Designing an antibody against an Arthrobacter C40 peptidase

The target is a C40 family peptidase from Arthrobacter sp. UM1, possibly one domain of it.

Target sequence (residues named without a prefix): TKGGMDCSGFTRWVYSKAYGRDVLGATTAAQQSRSGKLTSAPQAGDLVLYSKGSAGTAYHVAIYLGNGRIAHEPKPGMRMTYGTLPSPKYSTAHVYYVHVQ

Starting antibody Fv (heavy chain H: and light chain L:, each numbered sequentially): VH: EVQLQQSGPELVKPGASVKMSCKASGYNFTDYFINWVKQSHGKSLEWIGRIFPAIDLIFYNQKFKGKATLTVDKSSRTAHMELRSLTSADSALYFCVRGSDGLPSALAYWGQGTTVTVSS VL: DILLTQSPAILSVSPGERVSFSCRASQSISTYLHWYQQRTNGSPRLVIKYASTLESGIPSRFSGSGSGTDFTLSINSVESEDIADYYCQQNAIRPYTFGGGTKLEIK

Predicted starting complex, target first:
Amino acid sequence: TKGGMDCSGFTRWVYSKAYGRDVLGATTAAQQSRSGKLTSAPQAGDLVLYSKGSAGTAYHVAIYLGNGRIAHEPKPGMRMTYGTLPSPKYSTAHVYYVHVQ
Amino acid sequence: EVQLQQSGPELVKPGASVKMSCKASGYNFTDYFINWVKQSHGKSLEWIGRIFPAIDLIFYNQKFKGKATLTVDKSSRTAHMELRSLTSADSALYFCVRGSDGLPSALAYWGQGTTVTVSS
Amino acid sequence: DILLTQSPAILSVSPGERVSFSCRASQSISTYLHWYQQRTNGSPRLVIKYASTLESGIPSRFSGSGSGTDFTLSINSVESEDIADYYCQQNAIRPYTFGGGTKLEIK
């Protein structure tokens, strides 16, 4: 990864590598929430969205790794960080999962 | 120079597991997927899956889910593949492969392969 | 899964002849088709990427063409070092798949 990316920049970079093209295309977590279909049964590679409201108003996004684990870059200048679900840092957020097609 | 050095041949009994390694050098290990490819008896090539070392994100060919497990050790720049519950059908040559630059990446940098022979 | 059908199974030609390898996909894969050479006891070697782009270090006698479902690899003047199996591979749709291969023989 390259330092200096925010949360949606990180997911965009990972998906660009995974799909061979910029399928997310979006620069915000809210925009990325619309990149696929909501699922209640997330799989490795799915987006994890944190919102105080609906998925479409998400303020943070991570990548699900399976087994209750996530990867994300929370802010520019921070390194990639592993986390868990549930996410103590985002404990007041609603959590949504999007399967990108 | 990108290089992938694979572990040596394995002779194993049916029902056992084997774990092979792929040591990478000459590039930033965490920035590229490592793919694994099976070649049966010098013919059919089958894509097993790939792992993105930066975050341990793994994609499997559904055919190999449950058979193959992909992992990486970032500190040693080494990818591993474990095959479980071996049968004679698993006897093959196994390659690790790093993709080219460009999107989607072609399979540009191949290891020398690890031969697995499953015999009773 | 995307089926890639290579034909013929064996090409037998004289040195200096032009040869063409065929790869057909069961559905459109745009230009996401790549060609590999594998010499006896060797690892596959990328020759052509994205249907028509010559990989660095590959002799210019190799070329590729096609899009959609029909793809061709050509060698315009075959040399003895070209004796190998040739495979096509697609990465448009997961799982990625390979053709069954075409063996090139020199008479």

All structures and effects on binding described here are computed, not measured.

1. What happens with H:Ala54→Ile and H:Ile55→Pro? Result: Predicted affinity falls sharply, and the starting design stays. Originally, the H:Ala54 backbone hydrogen-bonds to Tyr82, while H:Ile55 nestles among Phe10, Val14, Leu65, Ala71 and Met80. The mutant cannot be placed reliably on the target. Proline may fill this hydrophobic patch poorly or distort the loop, though either mutation could be responsible.

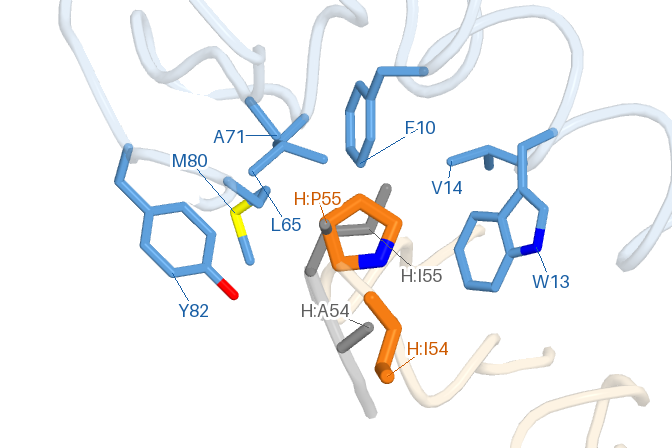
H:Ala54→Ile and H:Ile55→Pro near Phe10, Leu65 and Tyr82, with old side chains gray, new ones orange and target residues blue. In every panel, a dashed line is a polar contact in that particular model; the text goes by what most predictions agree on, which may be fewer bonds.

2. How do H:Leu103→Asp and L:Tyr96→Trp fare? Result: Predicted affinity increases, and both are carried forward. H:Leu103 lies against Gly20, whereas aspartate finds no lasting partner. L:Tyr96 only grazes Ala18, but the larger tryptophan rests on Tyr19, and H:Ser105 gains a hydrogen bond to that residue's backbone. The added aromatic packing plausibly helps, although its effect is not isolated.

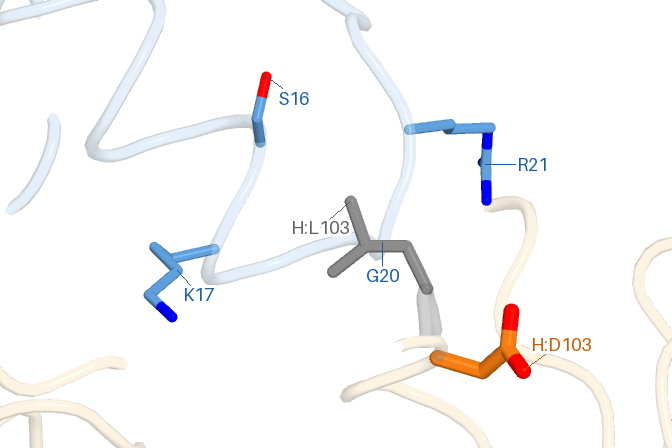
H:Leu103→Asp beside target Gly20 and Arg21.

3. What about H:Phe33→Tyr with H:Asp56→Phe? Result: This mutant is a poorer predicted binder than the best design so far. Tyrosine keeps the ring's contacts with Lys17 and Ala18 and adds a hydrogen bond to the Val14 backbone. H:Phe56, like the aspartate, only brushes Tyr82, and H:Ile55 loses Ala71. The new bond may not repay the cost of taking a hydroxyl out of water.

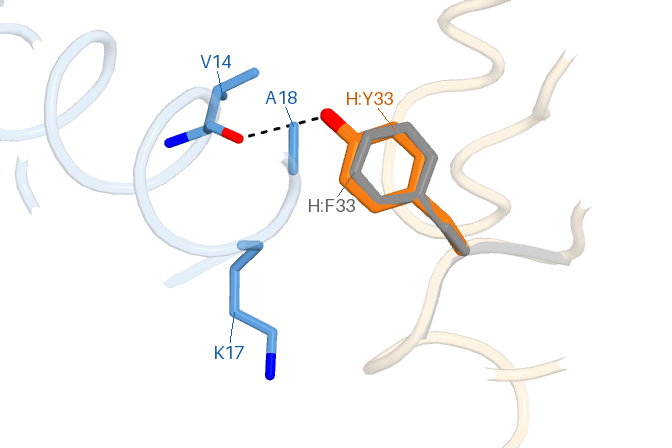
H:Phe33→Tyr with target Val14, Lys17 and Ala18.

4. What follows from H:Phe33→Lys and L:Tyr32→Glu? Result: The calculation strongly disfavors the pair. Charged side chains replace rings that lie against Lys17 and Ala18 (H:Phe33) and Arg21 (L:Tyr32), and no trustworthy binding arrangement emerges. Lost packing and a positive charge near Lys17 are possible causes.

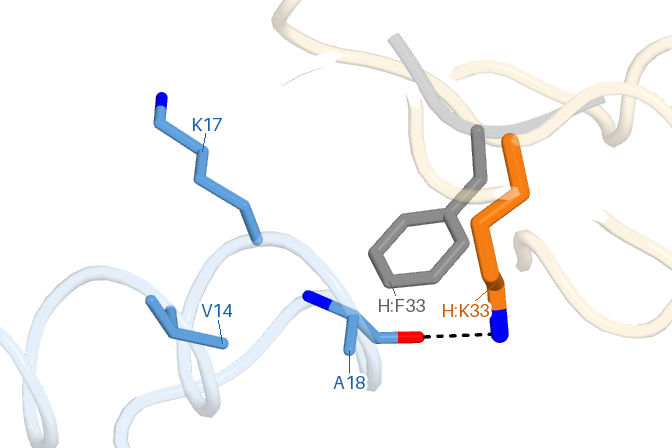
H:Phe33→Lys near target Lys17 and Ala18.

5. How does the complex respond to H:Ile58→Val and H:Gly99→Leu? Result: Predicted affinity rises substantially, making this the best design so far. H:Val58 skims Ala44 just as isoleucine does. H:Gly99 has no stable contact, while leucine reaches lightly along Lys17 to Gly20. H:Phe33 gains Val14, H:Ile55 gains Leu65, and H:Ser105 trades its Tyr19 contacts for a backbone-to-backbone hydrogen bond with Gly20. Leucine may fill a gap and settle the neighboring loops.

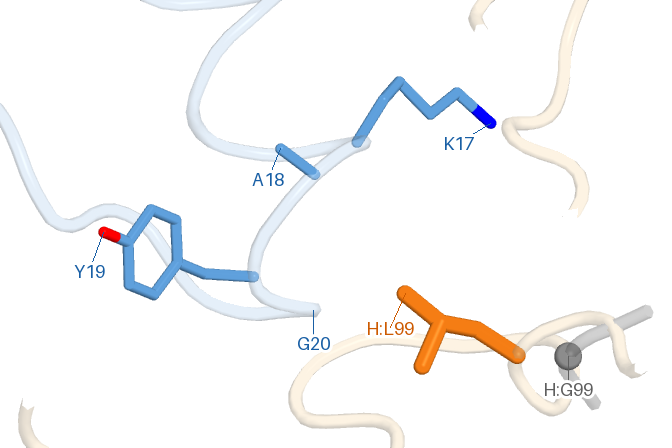
H:Gly99→Leu alongside target Lys17, Ala18, Tyr19 and Gly20.

6. What do H:Ile55→Gly and H:Asp103→Thr do? Result: They are predicted to destabilize the complex. H:Ile55 presses against Phe10, Leu65, Ala71 and Met80, but glycine makes only glancing contact with Leu65, Met80 and Tyr82. H:Thr103 stays as loosely engaged with Gly20 and Arg21 as aspartate, so the vacated hydrophobic patch is the likelier cause.

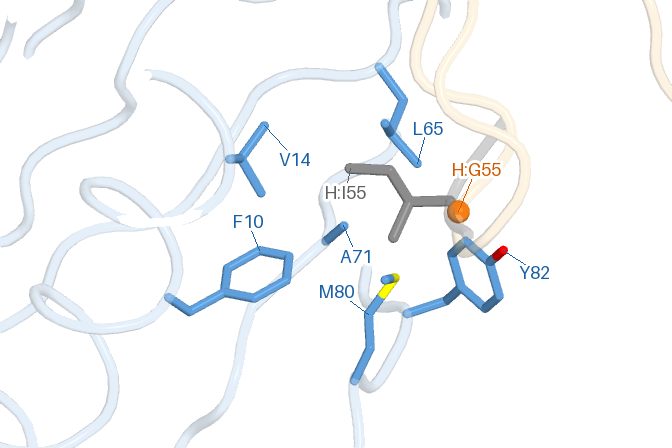
H:Ile55→Gly among target Phe10, Leu65, Ala71 and Met80.

7. Where do H:Phe33→Gln and H:Asp103→Trp lead? Result: Predicted affinity decreases. Glutamine keeps Ala18 and hydrogen-bonds to the Lys17 backbone, but gives up the ring's packing against Val14 and Lys17. Tryptophan covers Ser16, Gly20 and Arg21, a stretch aspartate hardly reaches. Meanwhile H:Ile55 loses Phe10, Leu65 and Ala71, suggesting that the new contacts cannot make up for lost hydrophobic burial.

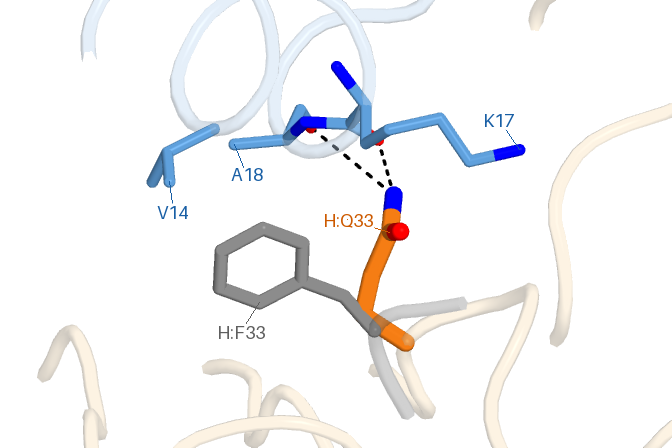
H:Phe33→Gln beside target Val14, Lys17 and Ala18.

8. What comes of H:Ser105→Pro with L:Arg94→Tyr? Result: The mutant is a far poorer predicted binder. In the best design so far, H:Ser105 pairs its backbone with Gly20, and L:Arg94 hydrogen-bonds to Tyr19 and the backbones of Val100 and Gln101. The mutant's position on the target is too uncertain to trace contacts. Proline lacks a backbone NH and restricts loop shape, which may contribute.

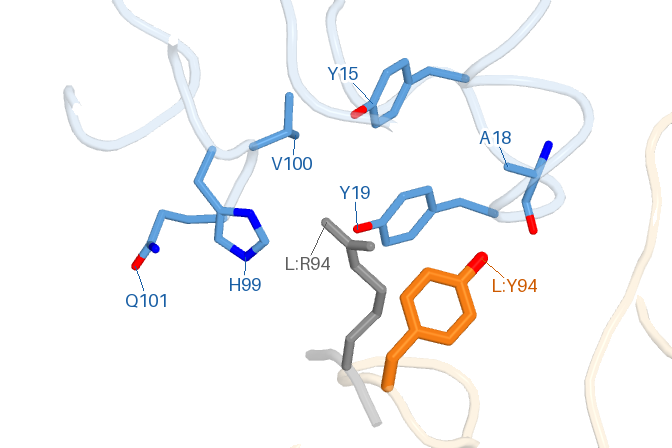
L:Arg94→Tyr near target Tyr19, Val100 and Gln101.

9. How do H:Arg50→Val and L:Arg94→Ser compare? Result: Predicted affinity falls. H:Arg50 leans on Ala18 and hydrogen-bonds to its backbone, while valine makes no persistent contact. Serine reduces the hydrogen bonds of L:Arg94 to a faint touch on Tyr19. Both replacements may be too short, even though L:Tyr50 gains a bond to the Tyr19 backbone.

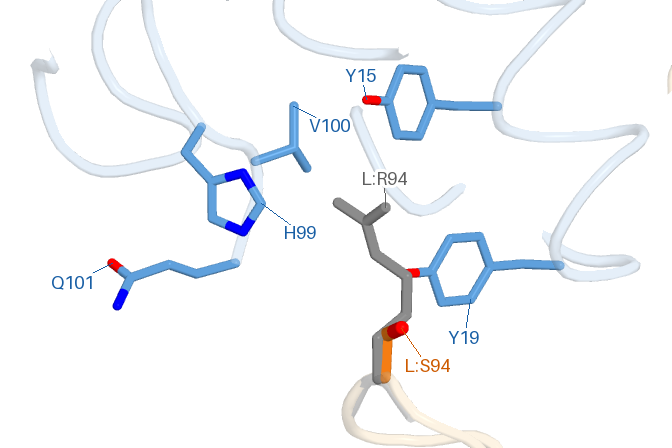
L:Arg94→Ser with target Tyr19, Val100 and Gln101.

10. What is the effect of H:Ser105→Leu and L:Arg94→Leu? Result: The pair is predicted to destabilize the complex greatly. H:Leu105 retains the backbone bond with Gly20 and adds packing there. L:Leu94 rests on Tyr19 without arginine's hydrogen bonds, and H:Asp31 loses its bond to Lys17. These polar losses may matter, but the contacts do not clearly explain so large a drop.

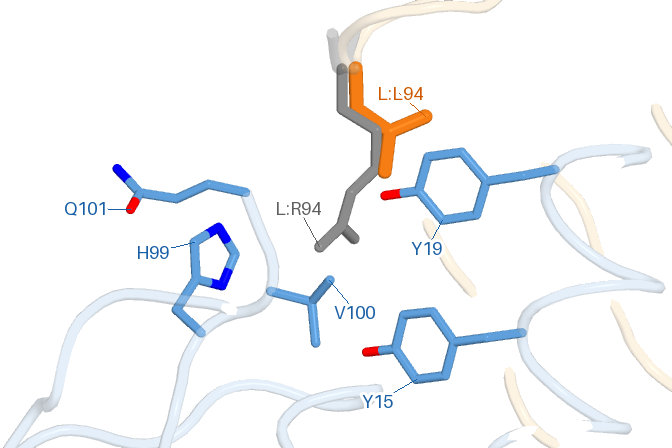
L:Arg94→Leu beside target Tyr19, His99 and Gln101.

11. What happens with H:Tyr32→Gln and H:Arg50→Ile? Result: The mutant is disfavored by the calculation. Glutamine drops tyrosine's slight contact with Lys17, and isoleucine only grazes Lys17 and Ala18, without arginine's hydrogen bond. The antibody shifts, gaining contacts with Trp13 and Tyr82 while H:Asp31 and H:Phe52 lose their hold on Lys17. Firm contact at Ala18 may help keep it aligned.

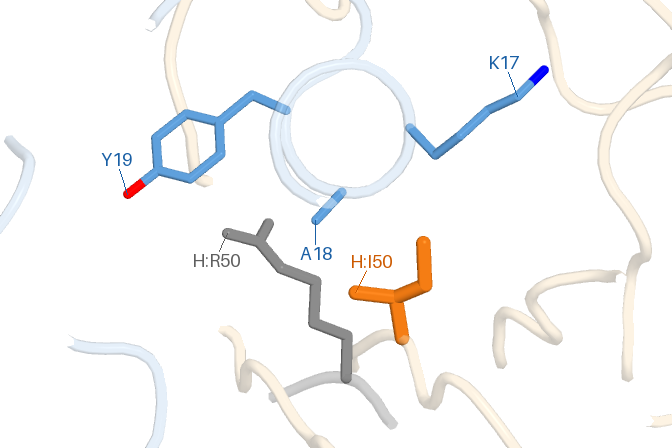
H:Arg50→Ile near target Lys17, Ala18 and Tyr19.

12. How about H:Asp56→Phe with L:Arg94→Thr? Result: Predicted affinity is about the same, and neither is kept. H:Phe56 brushes Tyr82, where aspartate has no steady partner. Threonine replaces arginine's hydrogen bonds with packing against Tyr19. Those bonds therefore seem dispensable here, a warning against blaming earlier drops on the loss of L:Arg94 alone.

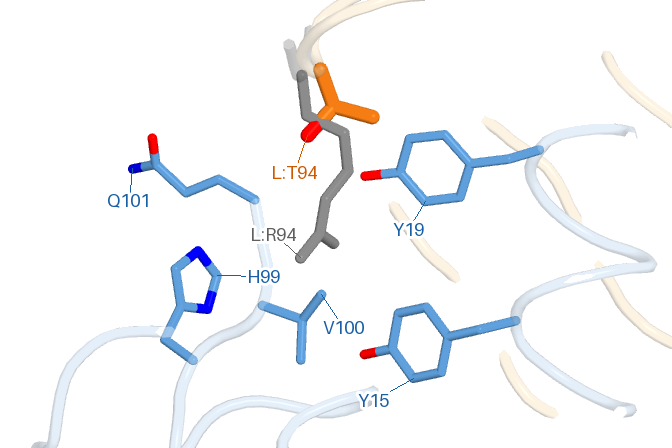
L:Arg94→Thr with target Tyr15, Tyr19 and Val100.

13. What do H:Phe33→Trp and H:Arg50→Tyr bring? Result: The calculation shows no clear preference, so the best design so far stands. Tryptophan retains Lys17 and Ala18 and swaps packing against Val14 for a hydrogen bond to its backbone. Tyrosine stays on Ala18 without arginine's bond. L:Tyr50 gains bonds to the Tyr19 and Gly20 backbones, perhaps offsetting packing lost by H:Leu57 and H:Phe59.

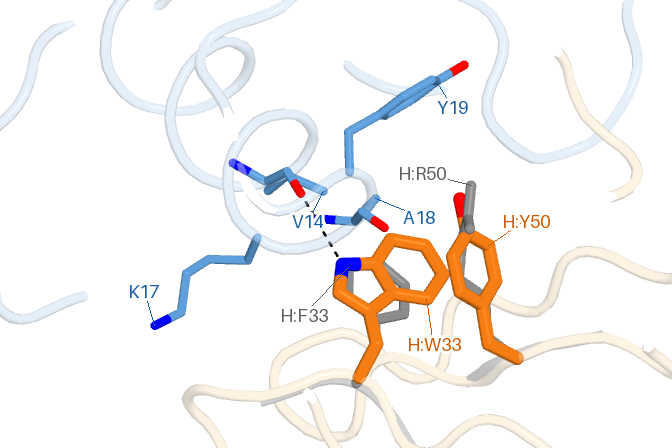
H:Phe33→Trp and H:Arg50→Tyr around target Val14, Lys17 and Ala18.

14. How do H:Tyr32→His and L:Pro95→Thr fare? Result: The mutant is a better predicted binder and becomes the best design so far. Histidine, like tyrosine, merely skims Lys17, and neither L:Pro95 nor its replacement steadily engages the target. Elsewhere, H:Phe59 gains Ala18, L:Tyr50 bonds to Gly20 and L:Ala92 to Arg21, while L:Asn91 and L:Arg94 lose some hydrogen bonding. The benefit looks indirect, possibly because removing proline lets the light-chain loop adjust.

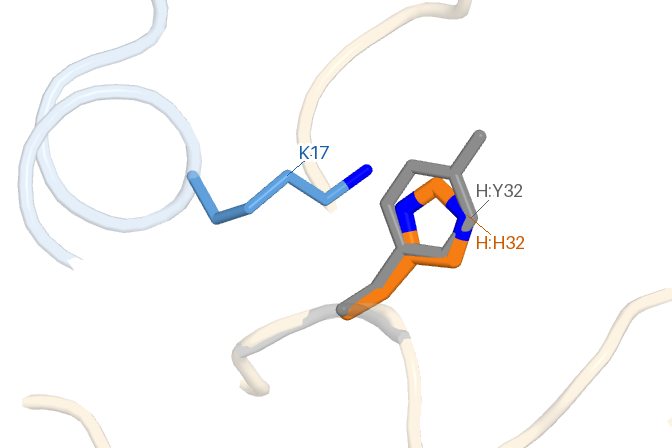
H:Tyr32→His beside target Lys17.

15. What follows from H:Arg50→Tyr and H:Phe59→Val? Result: Predicted affinity holds roughly level, and the pair is set aside. Tyrosine again keeps the Ala18 packing but not the hydrogen bond. H:Phe59 covers Tyr15, Ala18 and Gly45, whereas the smaller valine just reaches Ala44 and Gly45. New hydrogen bonds from H:Asp56 and the H:Ile55 backbone to Tyr82 may compensate.

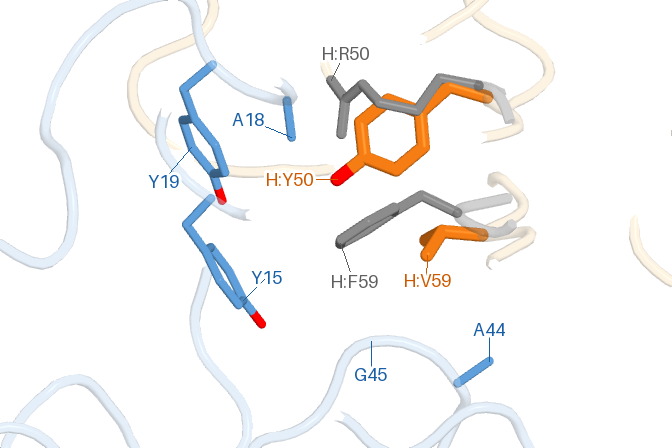
H:Arg50→Tyr and H:Phe59→Val near target Tyr15, Ala18 and Gly45.

16. Where do H:Ala54→Phe and L:Tyr50→Asp lead? Result: Predicted stability hardly changes, and neither is adopted. Alanine only brushes Met80 and Tyr82, while phenylalanine settles against Phe10, Trp13 and Met80. Aspartate gives up tyrosine's bond to the Gly20 backbone and its packing against Arg21, forming no steady salt bridge in return. A gain at one site may cancel a loss at the other.

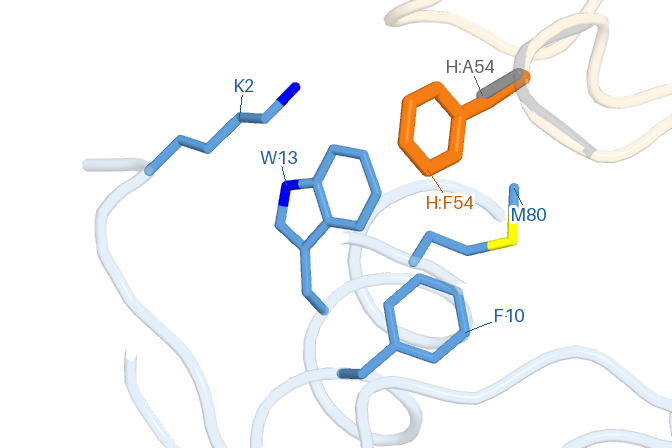
H:Ala54→Phe among target Phe10, Trp13 and Met80.

17. What about H:Leu57→Asp with L:Asn91→Ile? Result: Predicted affinity decreases steeply. Leucine fits against Ala44, Ile63 and Leu65, whereas aspartate makes only slight contacts in that area. L:Ile91 keeps its backbone bond to Arg21 but loses asparagine's bond to the Tyr19 backbone, and H:Arg50 loses its bond to Ala18. Both swaps look mismatched, putting charge on a nonpolar surface and hydrocarbon at a polar site.

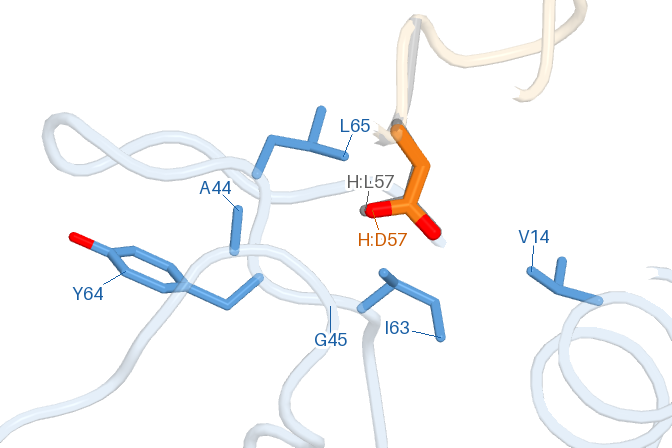
H:Leu57→Asp near target Ala44, Ile63 and Leu65.

The best design overall is mutant 14, a far better predicted binder than the start, with a confidently modelled interface. It carries H:Tyr32→His, H:Ile58→Val, H:Gly99→Leu, H:Leu103→Asp, L:Pro95→Thr and L:Tyr96→Trp.

Final sequence: VH: EVQLQQSGPELVKPGASVKMSCKASGYNFTDHFINWVKQSHGKSLEWIGRIFPAIDLVFYNQKFKGKATLTVDKSSRTAHMELRSLTSADSALYFCVRLSDGDPSALAYWGQGTTVTVSS VL: DILLTQSPAILSVSPGERVSFSCRASQSISTYLHWYQQRTNGSPRLVIKYASTLESGIPSRFSGSGSGTDFTLSINSVESEDIADYYCQQNAIRTWTFGGGTKLEIK

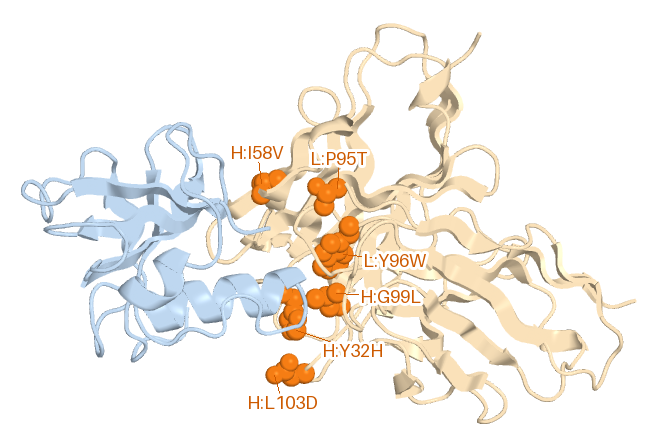
The final complex, with the target pale blue, the antibody pale orange and side chains that differ from the start as orange spheres.

What does this target want from a binder? Because the mutations come in pairs, preferences at single positions are inferences. The predictions favor hydrophobic side chains at H:Ile55 and H:Leu57, covering the patch around Phe10, Ile63, Leu65 and Met80. Along the helix from Trp13 to Tyr19, they favor the rings of H:Phe33, H:Phe52 and L:Trp96, with H:Leu99 filling in nearby. Ala18 seems to need a long partner, either H:Arg50 or tyrosine in its place.

From Tyr19 to Arg21, the favored design supplies hydrogen bonds through L:Asn91 and the H:Ser105 backbone, and lays L:Tyr32 against Arg21. H:Phe59, L:Tyr50 and L:Arg94 also make contacts, yet each can be replaced in some pairing at little predicted cost.

The calculations argue against pairs that put glycine or proline at H:Ile55, aspartate at H:Leu57, lysine, glutamine or tyrosine at H:Phe33, valine or isoleucine at H:Arg50, or proline or leucine at H:Ser105. Overall, they favor preserving the hydrophobic packing and improving the fit around it.